# Designing a nanobody against a Wohlfahrtiimonas STAS domain-containing protein

Target, a STAS domain-containing protein from Wohlfahrtiimonas: MSDCLKATGQGVYQLIGEFNKFTIPEYDRVIRTAFKNEAPSLLSLNAVSRCDSAFVALLISYKHDYPSLALDAIPEQLSKLLMLYNVANWFTH

Starting nanobody, numbered sequentially along the chain: QLQLVESGGGLVQAGGSMRLSCAASRNIGYYIVGWHRQAPGKQRELVAKILFRFTDYADSVKGRFTISRDNTKNTVYLQMNSLKVEDTAVYYCAALNIAEEKYYWGQGTQVTVSS

Backbone model:
């Protein structure tokens, strides 16, 4: 349960591990449960080891539901995917 | 699987307005939907795109064009105001499912702006 998410308080969260189309359905359930208890303001991605295009879709859905959410420590792999889909500007505000 | 049908194109005088519609055969709320255009002899270019409340526009149309959607009708619109002759093109609707990396395209609708 806590393997994919670490809450450090005051809406600051760290995502941990591999985020892909196979892991995201379970991870999303865990993460959204935490977000309901304390709305996110900052999401650190420095511990995300691997990700794919499904992770991009997940992050957009979080930004939609929590408009003031900011991302930190964006991995190079994710940055390339954001550029590929031309959606990086949606996360910079 | 997913079918996109554009409508609303035609002939309009410069300075006029026109609204294009892109009707989808099923729910597209989680797709990036975009309008592209291709003028004769030119490459197809993105005009506007939308996902949820997030929108983006080509510099050439900012302030004149507005993309929007009606999820109850599975339809995306492009409102085009202050039309210029340079806006003359075939306009195509495209939908991208990011999670599955799959694009869908409509057949296109002609927009002709006369002076």

All structures here are predictions, and every effect on binding is judged from the computed interface rather than measured.

## The CDR2 loop

Q: The starting nanobody is the first template, the best design so far on which each swap is made. What does L51T, in its CDR2 loop, do?

A: It is expected to hurt. Threonine is smaller and more polar than leucine, but neither version docks reliably, so contacts cannot explain the result.

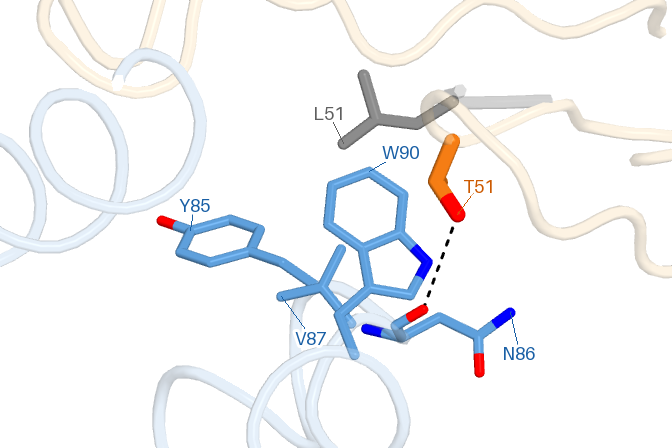
L51T, with the old binder laid onto the new pose, shows the old side chain in gray, the new in orange, and target Y85, N86, V87 and W90 in blue. In every panel, a dashed line is a polar contact in that particular model; the text follows the consensus of the predictions, so the two can differ.

Q: How does L51A fare at the same binder position?

A: This candidate is computed to be unfavorable. Alanine stays nonpolar but gives up most of the side chain, and the binder's placement remains uncertain.

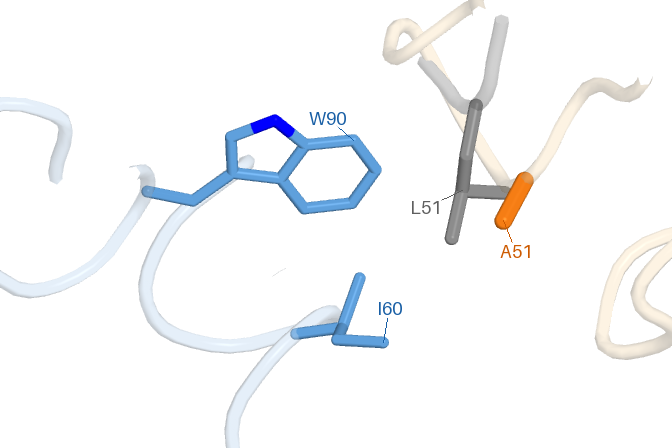
L51A is shown with target I60 and W90.

Q: What about R53P, further along the binder's CDR2?

A: It is predicted to impair binding. Proline removes a positive charge and restricts the backbone, though without a dependable pose neither change can be blamed.

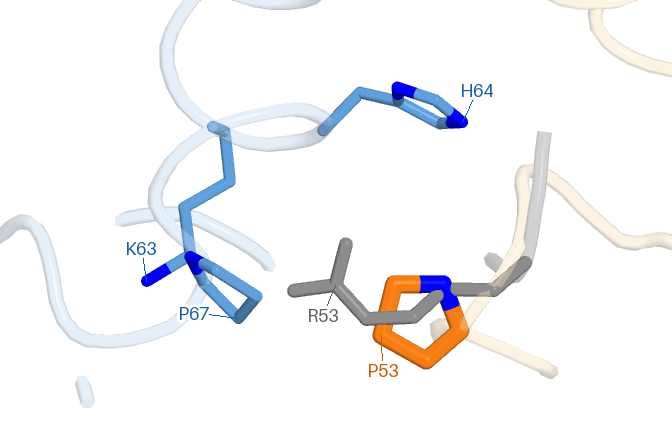
R53P is shown with target K63, H64 and P67.

Q: What happens with L51M, which gives the binder an unbranched side chain?

A: It is far superior by the score and becomes the template. The binder now adopts a credible pose, with its M51 resting against A57, I60 and W90 on the target's helices. Flexible, nonpolar methionine plausibly adapts well to this hydrophobic patch.

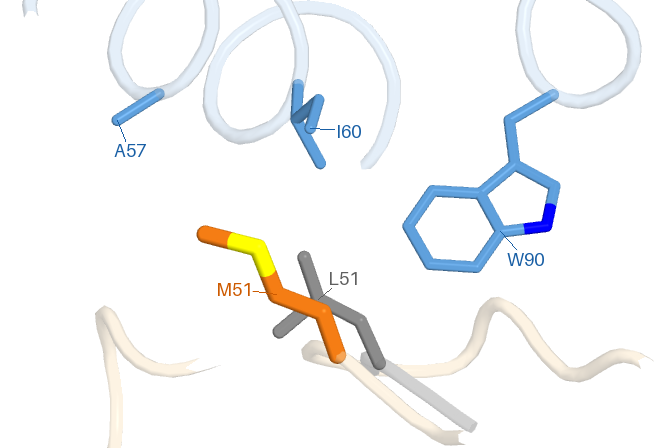
L51M is shown with target A57, I60 and W90.

## Side chains across CDR3 and CDR2

Q: With M51 in place, what does I98S do in the binder's CDR3?

A: The swap is predicted to be strongly deleterious. In the template, I98 lies against target S53, V56 and Y85, whereas the serine candidate cannot be placed reliably. A small polar residue probably cannot replace isoleucine on this largely nonpolar surface.

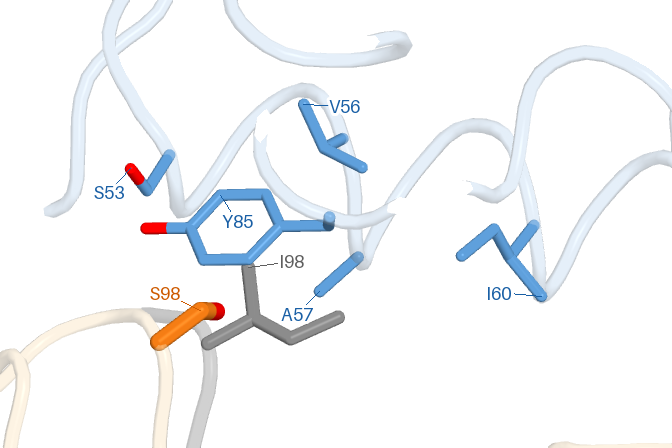
I98S, laid onto the earlier design's pose, is shown with target S53, V56, A57, I60 and Y85.

Q: How does the binder respond to F52P in CDR2?

A: Predicted binding is greatly impaired. The F52 ring covers target I60, S61 and H64, and with proline the pose becomes uncertain. Losing the ring, distorting the loop, or both could be responsible.

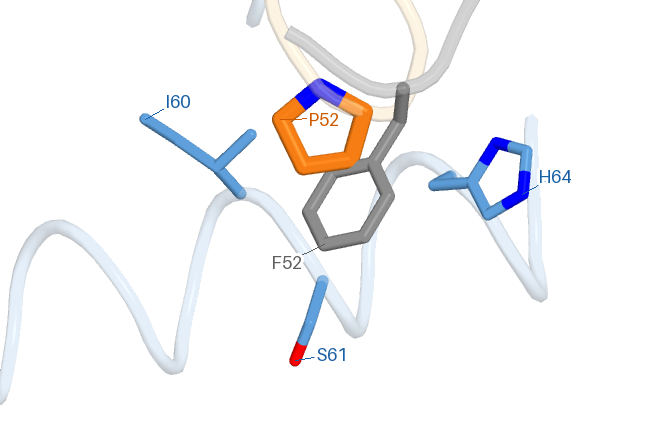
F52P, laid onto the earlier design's pose, is shown with target I60, S61 and H64.

Q: What follows from K49Y, at the start of the binder's CDR2?

A: It is expected to hurt badly. K49 hydrogen-bonds to the backbone of target Y85 and N86 and leans on target W90, while the tyrosine candidate has no convincing placement. Lysine's flexible chain and terminal amine suit backbone carbonyls, and a rigid ring probably cannot reproduce that arrangement.

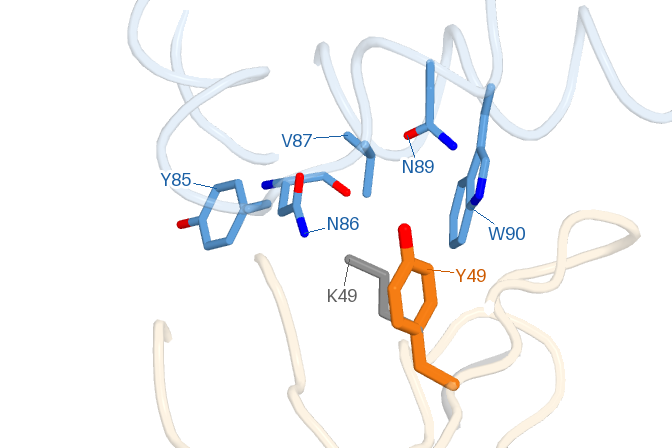
K49Y, laid onto the earlier design's pose, is shown with target Y85, N86, V87, N89 and W90.

Q: F52Y adds a hydroxyl to a ring in the binder's CDR2. What is the effect?

A: It is predicted to improve binding, so the template now carries M51 and Y52. Tyrosine meets target I60, S61 and H64 just as phenylalanine does. A more polar ring may suit the serine and histidine, but no new hydrogen bond appears, and the contacts leave the gain unexplained.

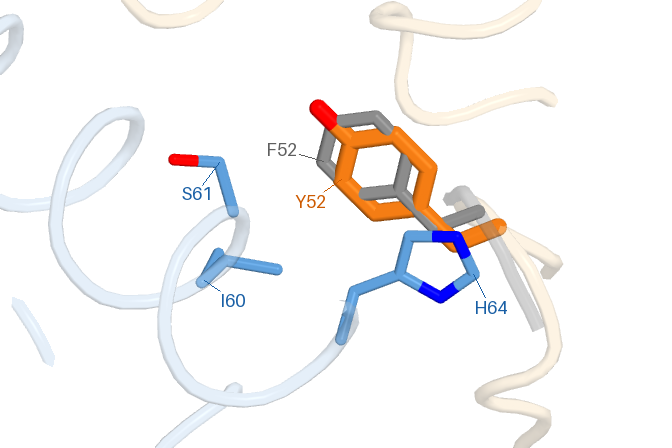
F52Y is shown with target I60, S61 and H64.

Q: How does M51V fare on this template?

A: It is computed to be highly unfavorable. Binder M51 touches target I60 and W90 here, and with valine the docking is no longer trustworthy. Valine is shorter and branches next to the backbone, so it may fail to reach the patch.

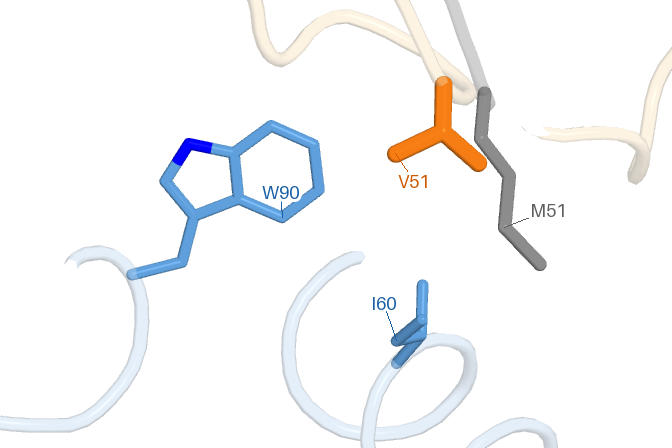
M51V is shown with target I60 and W90.

## CDR3 and position 51

Q: What does E101Y, from acidic to aromatic, do in the binder's CDR3?

A: The candidate is far inferior by the score. E101 sits against target S53 and hydrogen-bonds to it, whereas tyrosine lies against target L84 and Y85 instead. The new packing apparently does not make up for the lost polar interaction.

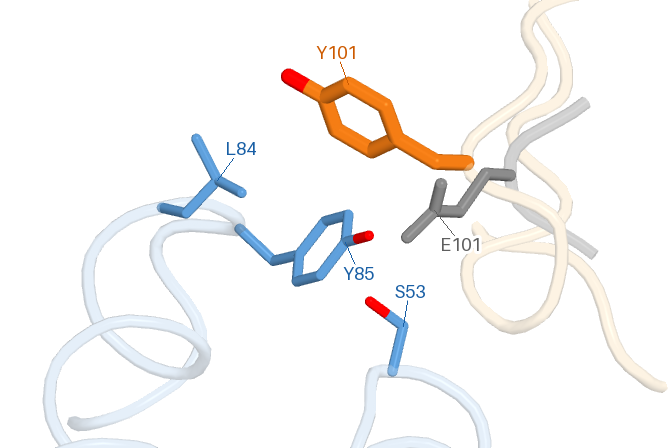
E101Y is shown with target S53, L84 and Y85.

Q: And A99F, in the same binder loop?

A: It is predicted to impair binding severely. A99 contacts target A54, and phenylalanine keeps that contact while also reaching target A57. The contacts alone do not explain the drop, though a bulky ring might keep the loop from seating closely against the helix.

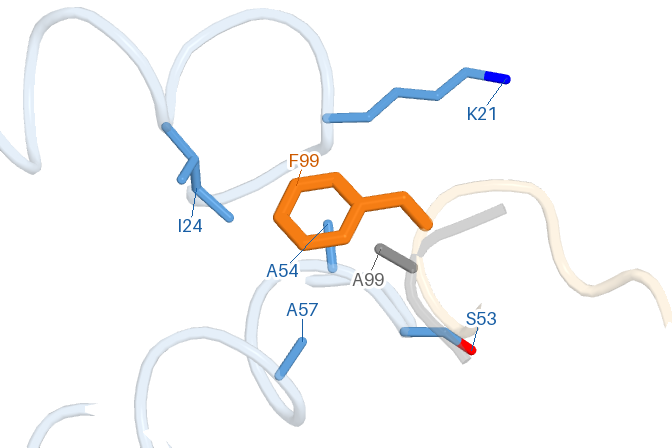
A99F is shown with target K21, I24, S53, A54 and A57.

Q: M51L restores the binder's original leucine, now beside Y52. What happens?

A: The swap is predicted to be about neutral, and the template keeps M51. Leucine meets target I60 and W90 as methionine does. Elsewhere, binder I32 gains contact with target W90, and binder I98 with target S53.

Methionine's large advantage over leucine beside F52 thus disappears beside Y52. This suggests that either residue can fill the patch, and that a swap's value depends on its neighbors.

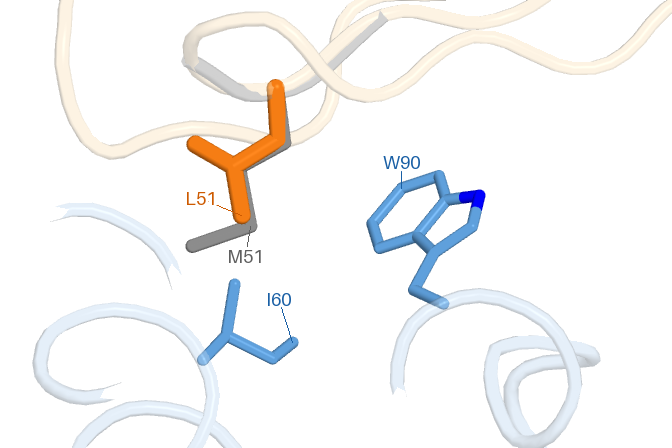
M51L is shown with target I60 and W90.

Q: What does A99V, a modest enlargement in the binder's CDR3, bring?

A: It is expected to hurt, though less than A99F. Valine retains alanine's contact with target A54, and binder I98 gains a backbone hydrogen bond with target S53, so the contacts give no clear cause. Both results at this position hint that space is limited.

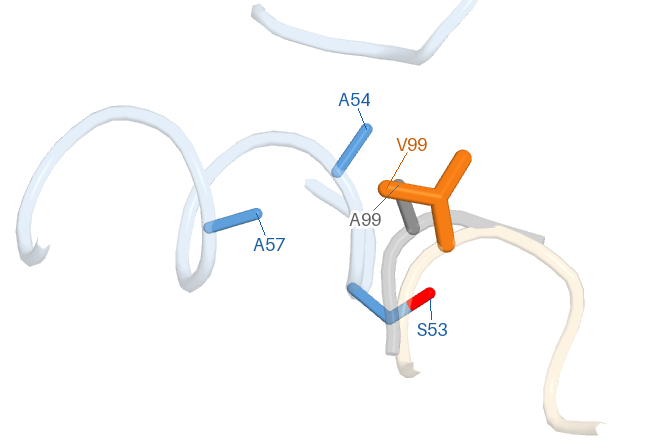
A99V is shown with target S53, A54 and A57.

## CDR2 positions 52 to 54

Q: F54Y adds a hydroxyl to another binder ring. How does it compare?

A: It is computed to be unfavorable. F54 nestles among target I60, K63, H64 and W90. Tyrosine gains a hydrogen bond to the backbone of target K63 but loses touch with I60. The ring may shift to accommodate its hydroxyl, giving up more valuable hydrophobic packing.

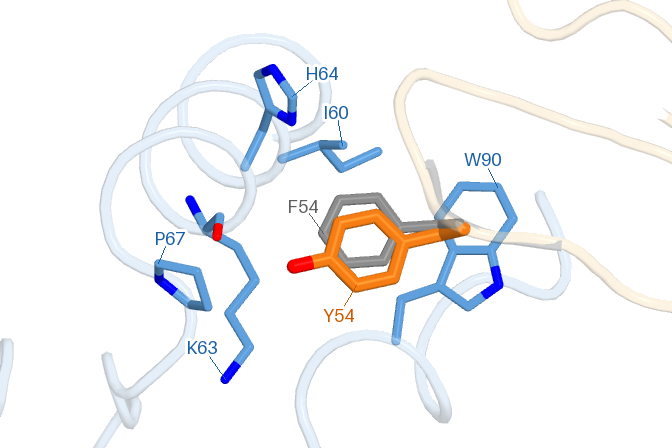
F54Y is shown with target I60, K63, H64, P67 and W90.

Q: What if R53I makes the neighboring binder position nonpolar?

A: This is predicted to be strongly deleterious. R53 lies along target H64 and hydrogen-bonds to both its side chain and its backbone. Isoleucine's side chain cannot form such bonds, which may be why this candidate lacks a well-defined pose.

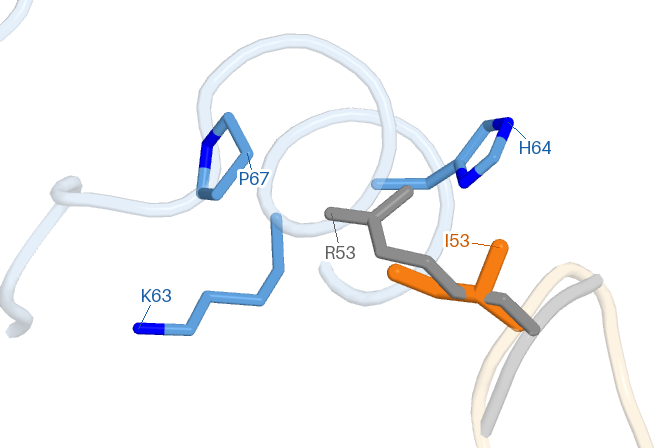
R53I is shown with target K63, H64 and P67.

Q: How does the binder fare with Y52H, exchanging one ring for another?

A: It is much inferior by the score. Histidine touches the same target residues as tyrosine, I60, S61 and H64, so the contacts do not account for the difference. Its smaller, more polar ring may cover them less effectively.

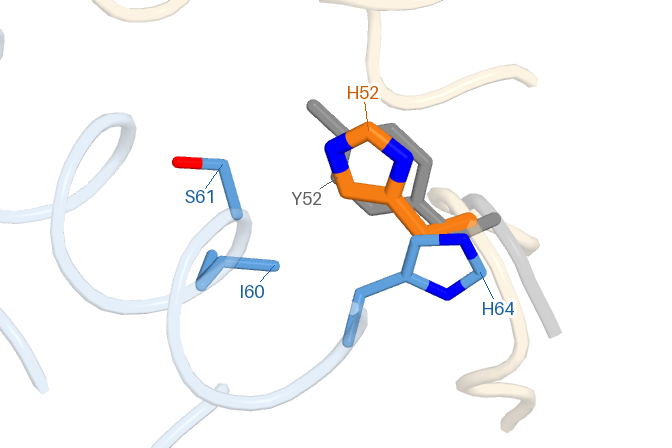
Y52H is shown with target I60, S61 and H64.

## The whole interface

The best design carries L51M and F52Y. It is far superior to the start by the score, although its interface is predicted with only moderate confidence.

Final nanobody: QLQLVESGGGLVQAGGSMRLSCAASRNIGYYIVGWHRQAPGKQRELVAKIMYRFTDYADSVKGRFTISRDNTKNTVYLQMNSLKVEDTAVYYCAALNIAEEKYYWGQGTQVTVSS

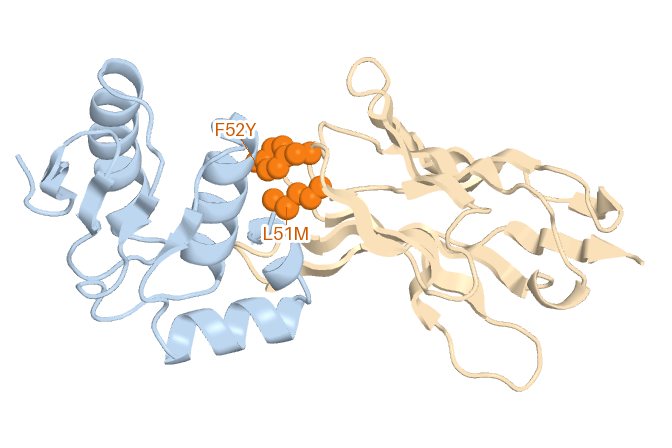
The final complex is shown with the target in pale blue, the binder in pale orange, and the side chains changed by L51M and F52Y as orange spheres.

The predictions favor a binder whose CDR2 covers target I60, H64 and W90 with nonpolar and aromatic side chains. That means methionine at 51 (or leucine when Y52 is present), tyrosine ahead of phenylalanine at 52, and phenylalanine ahead of tyrosine at 54. In CDR3, they favor hydrophobic I98 against target V56, A57 and Y85, and small A99 against target A54.

Around this packing, they favor keeping the hydrogen bonds from binder K49 to the backbone of target Y85 and N86, from binder R53 to target H64, and from binder E101 to target S53. Binder D56 also hydrogen-bonds to target N89 and W90, and binder L96 rests on target Y85, but neither position is tested.

On the binder, the predictions argue against short side chains at 51, proline at 52 or 53, histidine at 52, serine at 98, added bulk at 99, and trading the charged residues at 49, 53 and 101 for the aromatic or nonpolar ones tried.